# Designing a minibinder for a tRNA hydroxylase

The target is tRNA-(ms[2]io[6]A)-hydroxylase from Povalibacter sp., and the sequence used here may represent just one domain of it.

Target sequence: MNAVAAVAEDRSVLLAATPARWFEVARERWGELLVDHASCEKKAASTALSLIFTYPEDFALTDRLSRLAREELRHFEHVQKCMRELGVPFARLKPSRYAEGLRKTVRANEPQRLLDLLLCGALIEARSCERFEGLVPVLPDPIAGFYAGLAQSEARHRSLYLRLAEQRTGGEDWQARLLVLAEVEAELATSPDPQFRFHSGEPAF

Starting binder, 72 residues: MKTPKEQYADFVQAYKDNPGRHEEIDNQTAQLLARHPESMDDLMAQIDELGMSGENFVKLMLGILDYAMAHR

Predicted structure:
């Protein structure tokens, strides 16, 4: 049941596969990928905390987001360890097109705002899972083994966000809303992109 | 119910008042708190500006998480 549901949900949320060219670039530029991945883990933890501060009366939501935040921080520590072992220095990065683009989709009024935030979380985790899985055969063993474990974690986080969302719809057809958001996500993840980042689009450099 | 700005001000004050629970406050966290962050976005931007080490970042975020869960 759970394994079948997780696989079905993974395939049902993303509307487009990552372009093959993105993985080809990753083989050559994995150091840059590690830097952005570390930034993404920090932001994932901060997003969970922001939700906890915004919706403190929702104990079911905040209990689950607390555990998720701790997992994201452990992932960040692991990325940092990998970066140190491989000699990849940390660097500050400009805001990502993907993150900014998804943030613009979030509606302002409750309960739509919370629904959109949770659905965006699910889409981000689904894309991360899909890219981690695709990177395993592309990258050298220390990174590949690490990413194989992360793919499973991201799949669980995606499923968590979907379950939280379906319980907080305000009567809206949440699957129709997910489809609308998934169209935006697919465009951001696949259209030409001059930057190379963990969630960037088709390489256009 | 407190606004996010009020919650962050309370966190900053609580962290300063009870450093024994968090051990010694590292220099980067002390610099950050002296800037009085007013939101999670502001906090994250200032973490980046200060070049906070990964170790200090994780320690701070776990402290914020403990505070948030204790006061929800």
């Amino acid at each position: 049941m759970n394994a079948v549901a997780a696989v079905a949900e993974d395939r049902s949320v993303l509307l487009a596969a990552t372009p093959a060219r993105w993985f080809e670039v990753a083989r050559e530029r994995w150091g840059e990928l590690l830097v952005d991945h570390a930034s993404c883990e920090k932001k994932a933890a901060s997003t969970a905390l922001s939700l906890i501060f915004t919706y403190p009366e929702d104990f079911a939501l905040t209990d689950r987001l607390s555990r998720l935040a701790r997992e994201e921080l452990r992932h960040f520590e692991h990325v940092q360890k990998c970066m140190r072992e491989l000699g990849v220095p940390f660097a500050r990065l400009k805001p990502s097109r993907y993150a900014e683009g998804l943030r613009k989709t979030v509606r302002a009024n409750e309960p739509q705002r919370l629904l959109d935030l949770l659905l965006c979380g699910a889409l981000i985790e689904a894309r991360s899972c899909e890219r981690f899985e695709g990177l395993v055969p592309v990258l050298p063993d220390p990174i590949a083994g690490f990413y194989a474990g992360l793919a499973q974690s991201e799949a669980r986080h995606r499923s968590l966000y979907l379950r939280l969302a379906e319980q907080r719809t305000g009567g809206e057809d949440w699957q129709a809303r997910l489809l609308v958001l998934a169209e935006v996500e697919a465009e951001l993840a696949t259209s030409p992109d001059p930057q190379f980042r963990f969630h960037s689009g088709e390489p256009a450099f | 119910m407190k606004t996010p700005k009020e919650q962050y001000a309370d966190f900053v004050q609580a962290y300063k008042d009870n450093p024994g629970r968090h051990e010694e406050i590292d220099n980067q966290t002390a610099q950050l708190l002296a800037r009085h962050p007013e939101s999670m976005d502001d906090l994250m931007a200032q973490i980046d500006e200060l070049g906070m080490s990964g170790e200090n970042f994780v320690k701070l975020m776990l402290g914020i998480l403990d505070y948030a869960m204790a006061h929800r």

The site is largely helical. The target's L49, I52, F53, L73 and F76 offer a greasy surface, bordered by the charges of K42, D63 and R70. The starting binder covers it mainly with helices 3 and 4, helped by helix 1 and both chain ends. Every structure and outcome described here comes from computation, not measurement.

## Candidate 1: L65->A/D66->E

On the binder's helix 4, L65 lies against the target's L49, S66 and R70, and D66 forms a salt bridge with R70. This variant is predicted to bind about as strongly as the running best, still the starting design, and is not kept.

A65 only grazes L49 and R70, and E66 loses the bridge. New contacts elsewhere, including a backbone hydrogen bond between the binder's E49 and the target's R92, may compensate.

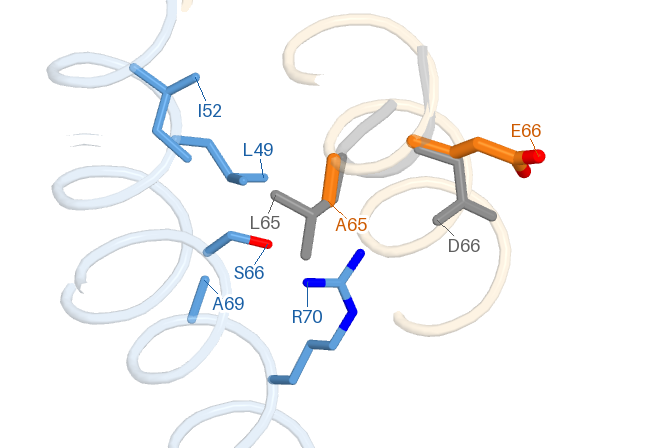
L65->A/D66->E near the target's L49, S66 and R70, with old side chains gray, new ones orange and target residues blue. Here and below, any dashes link polar atoms that lie close in one sampled model; the description keeps to bonds found in a majority of the models.

## Candidate 2: E55->V/R72->N

The binder's E55, on helix 4, just brushes the target's Q80. Its terminal R72 rests against P56 and F59, hydrogen-bonds to T62 and pairs with D63. For this variant, the modelled interface binds worse.

V55 remains peripheral. N72 keeps F59 and T62 but loses P56 and D63. A short, neutral amide cannot replace arginine's reach and charge, which is the likelier cause.

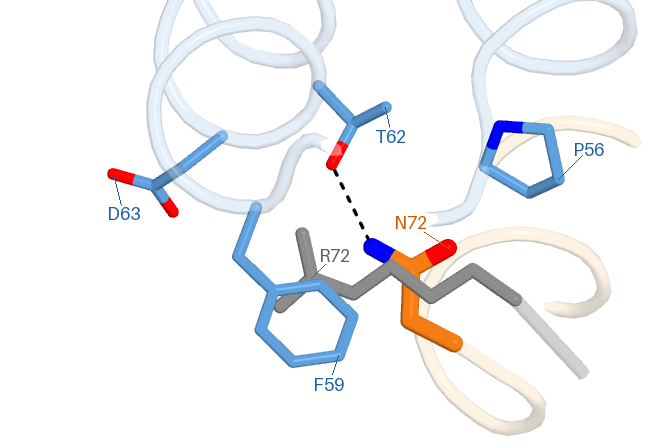
R72->N beside the target's P56, F59, T62 and D63.

## Candidate 3: G54->K/L65->Y

G54, on the binder's helix 4, skims the target's F76 and Q80, while L65 meets L49, S66 and R70. With these changes, predicted binding is sharply down against the running best.

The binder can no longer be placed reliably, so there are no new contacts to interpret. Both changes add bulk facing the target, and either might prevent the helix from seating.

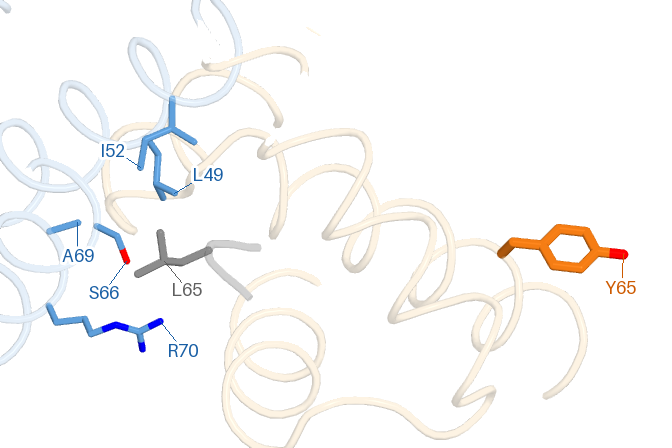
L65->Y laid onto the earlier pose, near the target's L49, S66 and R70.

## Candidate 4: E49->K/F57->V

The binder's E49, on helix 3, lies at the fringe of the target's R92. F57, on helix 4, contacts K42, L73 and F76. The variant is expected to bind about as strongly as the running best and is not carried forward.

K49 stays marginal, and V57 gives up L73 but holds K42 and F76. A smaller hydrophobe seems adequate here.

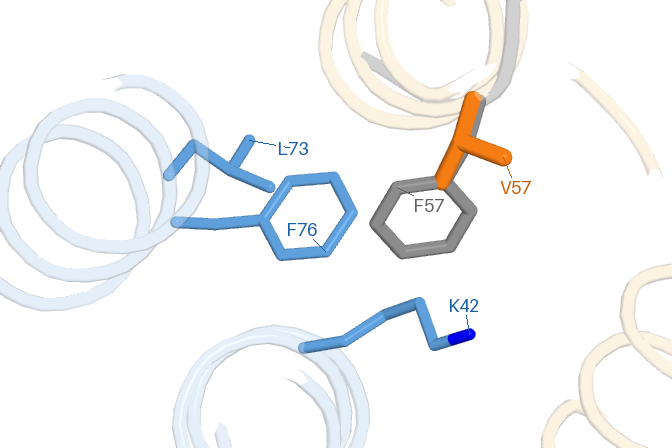
F57->V with the target's K42, L73 and F76.

## Candidate 5: G54->L/L65->P

These changes replace the binder's glycine near the target's F76 and Q80 and its leucine against L49, S66 and R70. The resulting interface is predicted to bind far worse.

No dependable binding arrangement emerges. Proline lacks the backbone NH that a helix needs and may distort helix 4, though crowding by L54 could also contribute.

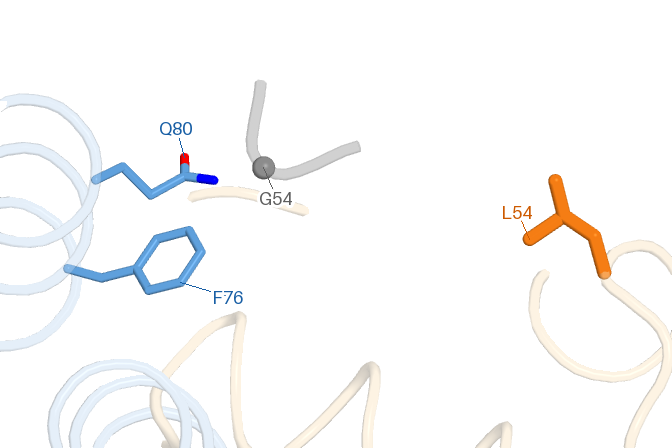
G54->L superimposed on the earlier pose, beside the target's F76 and Q80.

## Candidate 6: I64->P/L65->Q

The binder's I64 touches the target's L49 and F53, and neighboring L65 shares L49 while reaching S66 and R70. Computed binding is far down on the running best.

The model leaves the binder's position uncertain. A proline within helix 4 and a polar amide over the target's L49 are both plausible causes, and this pairing cannot separate them.

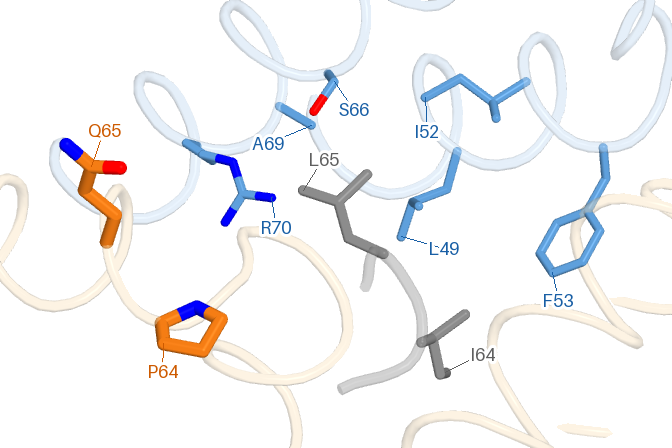
I64->P/L65->Q laid onto the earlier pose, near the target's L49, F53, S66 and R70.

## Candidate 7: Y8->K/M61->Y

Y8, on the binder's helix 1, leans on the target's F53. M61, on helix 4, sits among S46, L49 and L73. The variant is predicted to bind much less strongly than the running best.

K8 makes no lasting target contact. Y61 keeps methionine's partners and adds A45, with a hydrogen bond to its backbone, but the binder's M40, M44 and F57 each lose a contact. The rigid ring may displace its neighbors, or the lysine may unsettle the binder's own packing.

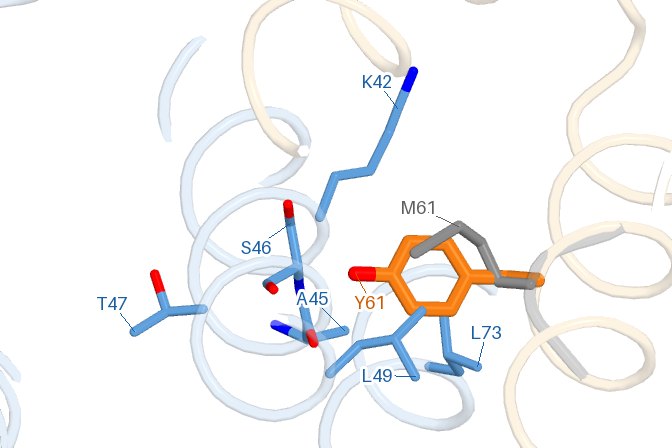
M61->Y among the target's A45, S46, L49 and L73.

## Candidate 8: D48->E/R72->W

The binder's D48, on helix 3, pairs with the target's K42, and R72 engages P56, F59, T62 and D63. For this variant, the computed interface binds worse.

E48 leaves K42 and merely brushes R92, while W72 only glances off P56 and F59. Losing salt bridges at both ends of the site probably explains the drop, and tryptophan's extra surface finds little use.

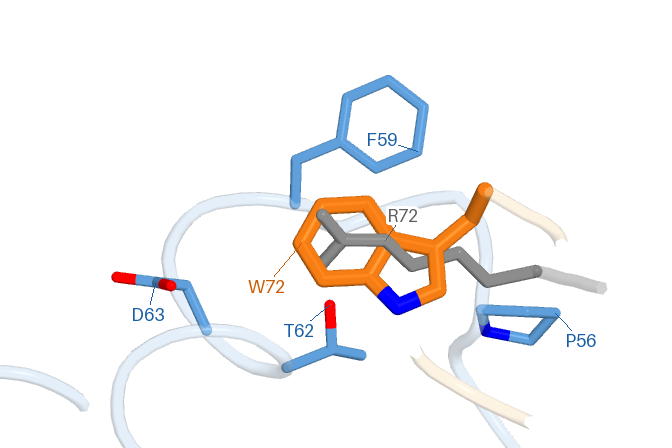
R72->W beside the target's P56, F59, T62 and D63.

## Candidate 9: E49->D/E55->H

Both of these binder glutamates are peripheral, E49 near the target's R92 and E55 near Q80. Predicted binding is essentially flat, and the running best stands.

D49 forms a salt bridge with R92, and H55 stays marginal. An ion pair at an exposed edge competes with water, which may be why it brings no evident gain.

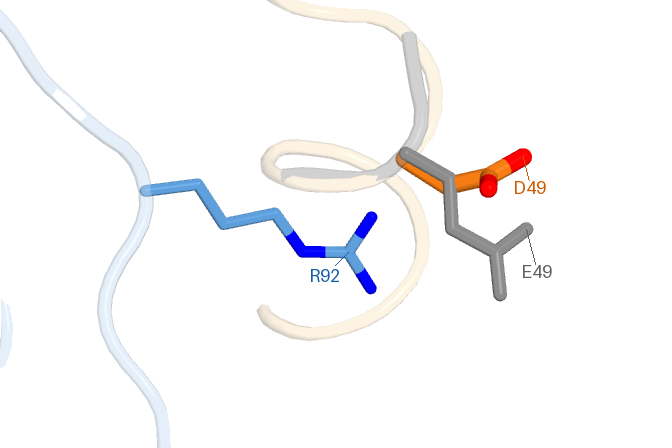
E49->D beside the target's R92.

## Candidate 10: L62->I/R72->E

L62, on the binder's helix 4, contacts the target's L73, and R72 spans P56, F59, T62 and D63. The variant is expected to bind less strongly than the running best.

I62 preserves the L73 contact, but E72 keeps only F59 and brings negative charge toward D63. Asparagine, tryptophan and glutamate at 72 have each lost that bridge and accompanied a decline, which points to arginine's value, although none was tried alone.

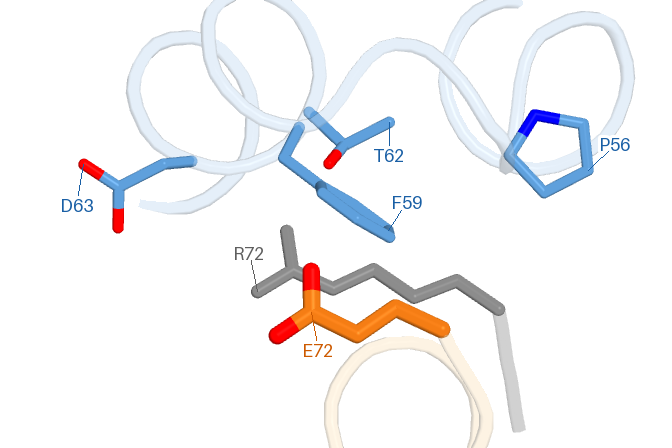
R72->E with the target's P56, F59, T62 and D63.

## Candidate 11: E23->R/I64->V

E23, on the binder's helix 2, has no persistent target contact, and I64 touches the target's L49 and F53. The modelled interface binds better, and this variant becomes the running best.

R23 also stays clear of the target, and V64 keeps the same partners, so the contacts do not explain the gain. A subtly better fit or a change in overall charge could be responsible.

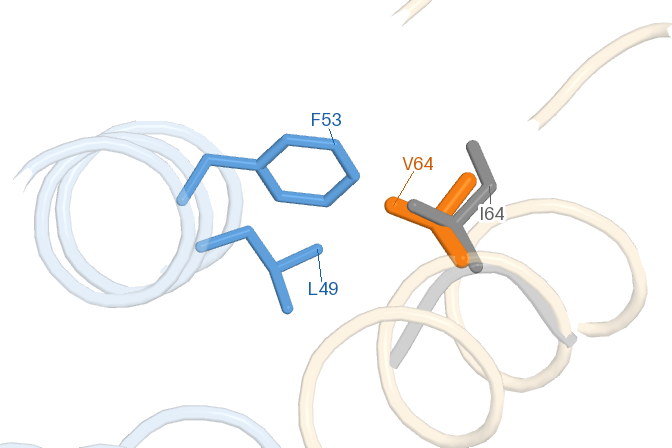
I64->V against the target's L49 and F53.

## Candidate 12: Y8->F/K59->E

The binder's Y8 rests against the target's F53, whereas K59, on helix 4, makes no regular target contact. Predicted binding is up, so both changes join E23->R/I64->V in the running best.

Neither new side chain holds onto the target, yet the interface reorganizes. The binder's Q7 releases F53 and V64 leaves L49, while A30, L33 and A34 of helix 2 close around F53. This design also has P37 against F53 and T54, and E55 paired with the target's R84. The new nonpolar seat for F53 plausibly explains the gain, though neither change can be credited alone.

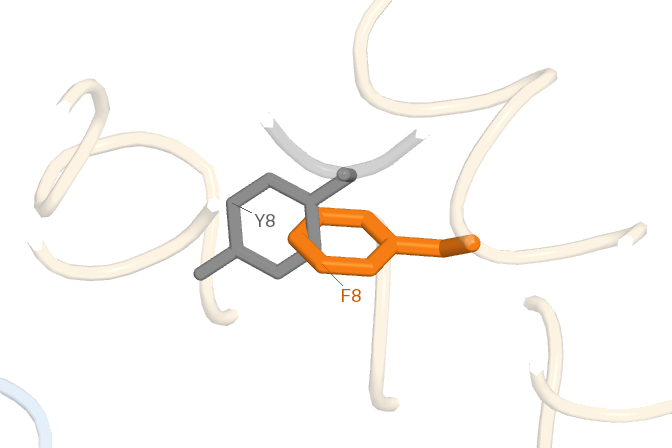
Y8->F with the old binder laid onto the new pose and no target residue close enough to draw.

## Candidate 13: A30->Q/M69->I

The binder's A30 now touches the target's F53, and M69, on helix 4, lies against I52, T62 and S66. The variant is predicted to bind much less strongly than the running best.

I69 keeps those partners, but Q30, L33, A34 and P37 all come away from F53, which the binder's F8 and M40 contact instead. A longer, polar side chain at 30 probably suits the helix 2 arrangement poorly.

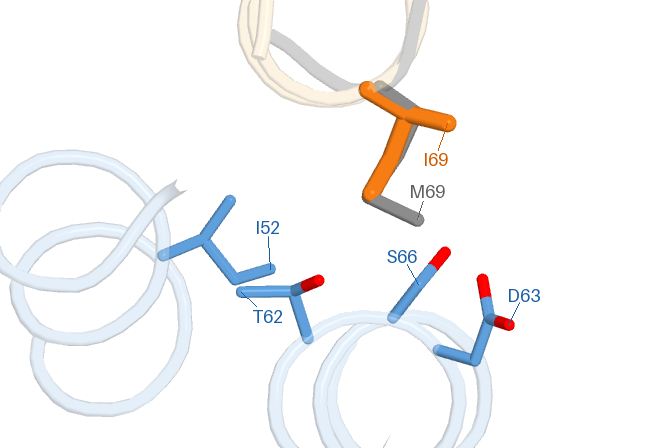
M69->I among the target's I52, T62, D63 and S66.

## Candidate 14: A30->E/E49->D

A30 helps seat the target's F53, and the binder's E49 only skirts R92. For this variant, the computed interface binds far worse.

D49 forms no bridge this time. E30 leaves F53, as do L33, A34 and P37, and F8 moves in. As with glutamine, size and polarity at 30 are the likely problem, since a carboxylate is a poor partner for an aromatic face.

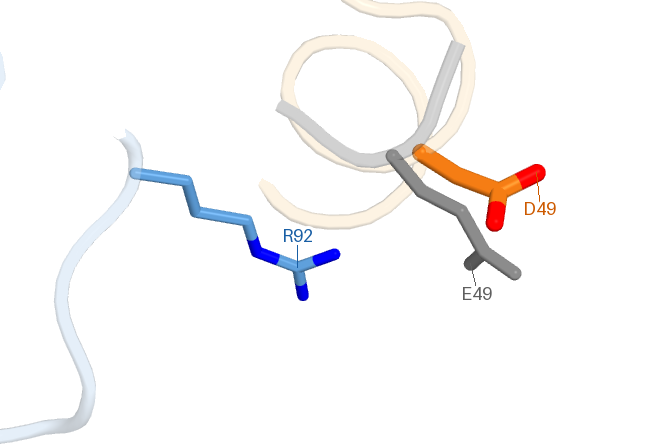
E49->D near the target's R92.

## Candidate 15: E49->D/E55->Q

The binder's E49 is marginal to the target's R92, while E55 makes the salt bridge with R84. Expected binding is steeply down against the running best.

D49 remains marginal, Q55 loses R84 and only brushes Q80, and F53 passes from helix 2 to the binder's F8 and F11. The bridge may help hold this pose. That would fit the tolerance of histidine at 55 in candidate 9, when there was no bridge to lose.

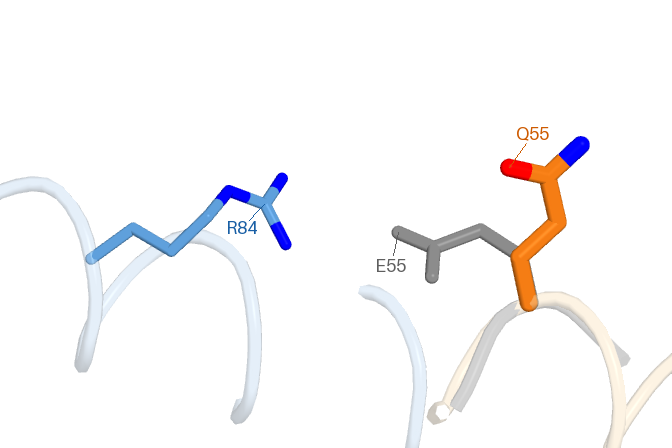
E55->Q beside the target's R84.

## Candidate 16: E55->K/L65->I

The binder's E55 pairs with the target's R84, and L65 contacts L49, S66 and R70. The variant is predicted to bind far less strongly than the running best.

K55 loses the bridge, I65 trades S66 for A69, and helix 2 again releases F53. Repulsion between lysine and R84 is a reasonable suspect, though isoleucine's branching could also shift the fit.

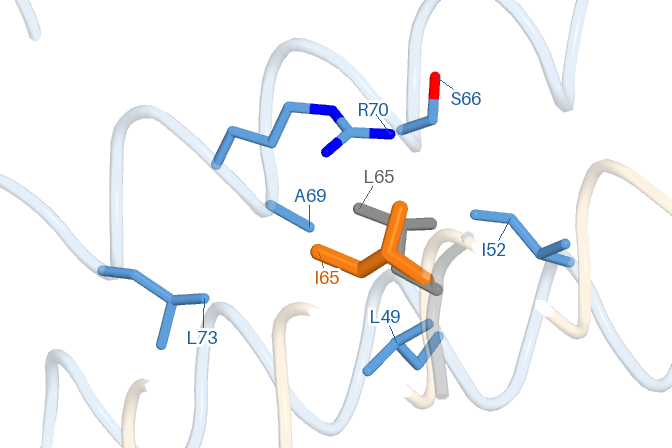
L65->I among the target's L49, S66, A69 and R70.

## Candidate 17: L33->F/A34->T

L33 and A34, on the binder's helix 2, both touch the target's F53. For this variant, the modelled interface binds much worse.

Neither replacement stays in contact with the target. A30 and P37 also lose hold, and the binder's M40 meets F53 instead. Both new side chains are larger, suggesting that this seat has little spare room.

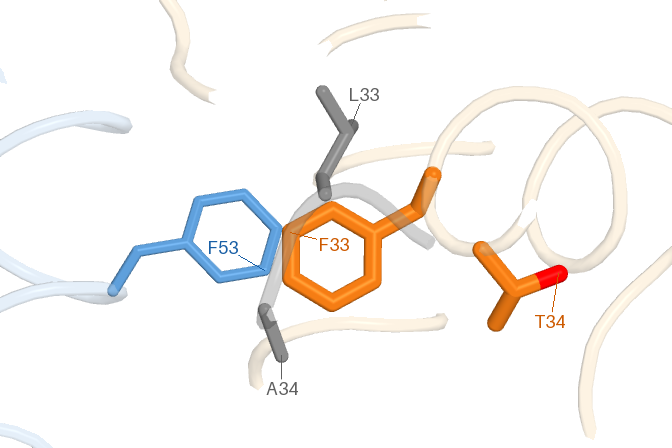
L33->F/A34->T near the target's F53, with the old binder laid onto the new pose.

## Candidate 18: E49->Q/F57->Q

The binder's E49 grazes the target's R92, and F57 lies against K42, L73 and F76. Computed binding is far down on the running best.

Q49 stays peripheral. Q57 hydrogen-bonds to K42 and keeps F76 but loses L73, and F53 reverts from helix 2 to helix 1. Valine also lost L73 at no evident cost in the earlier pose, so polarity at 57, or a more delicate pose, is the likelier explanation.

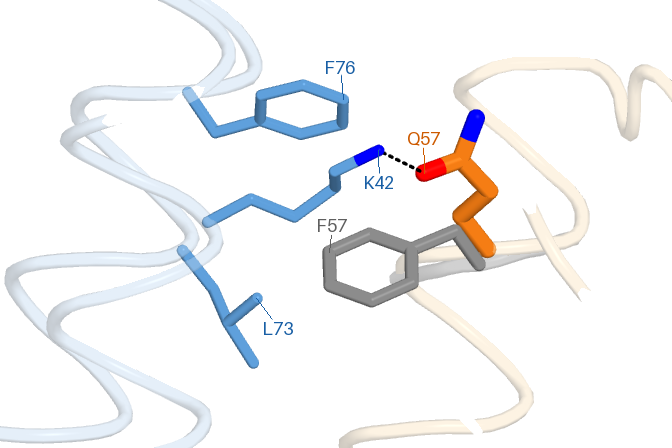
F57->Q with the target's K42, L73 and F76.

## What this target wants from a binder

The best design overall is candidate 12, carrying Y8->F/E23->R/K59->E/I64->V. It is predicted to bind far better than the start, with a confidently modelled interface.

Final sequence: MKTPKEQFADFVQAYKDNPGRHREIDNQTAQLLARHPESMDDLMAQIDELGMSGENFVELMLGVLDYAMAHR

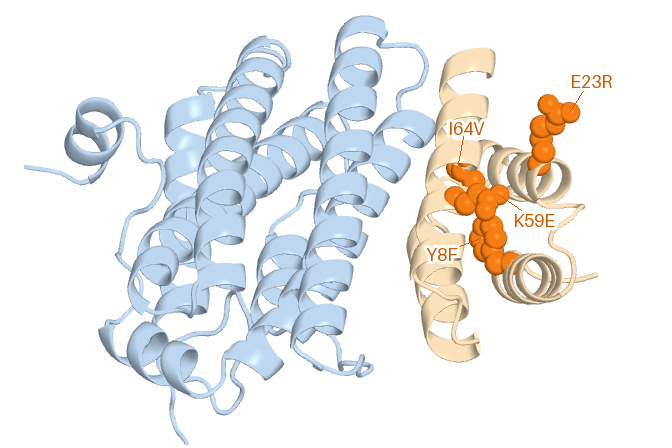
The final complex, with the target pale blue, the binder pale orange and side chains that differ from the start as orange spheres.

The predictions favor a continuous nonpolar face on the binder. M40 and M44 of helix 3, with F57, V58, M61, L62, L65 and M69 of helix 4, cover the target from K42 and L49 across to I52, L73 and F76. Smaller nonpolar residues at 57 and 65 were tolerated in the starting pose. The target's F53 is best enclosed by the compact, nonpolar set of A30, L33, A34, P37, V64 and A68, and every later candidate that lost the helix 2 contacts fell sharply in predicted binding.

Around the rim, the favored design matches charges, pairing the binder's D41 with the target's K43, D48 with K42, E55 with R84, D66 with R70 and R72 with D63. The case is strongest for arginine at 72 and, in the final pose, glutamate at 55. A bridge from position 49 brought no evident benefit.

The predictions argue against proline within helix 4, bulk at 54, tyrosine at 61 or 65, larger or polar residues where helix 2 meets F53, and glutamine at 57 or 65. Since changes always came in pairs, each of these warnings about a single position is an inference.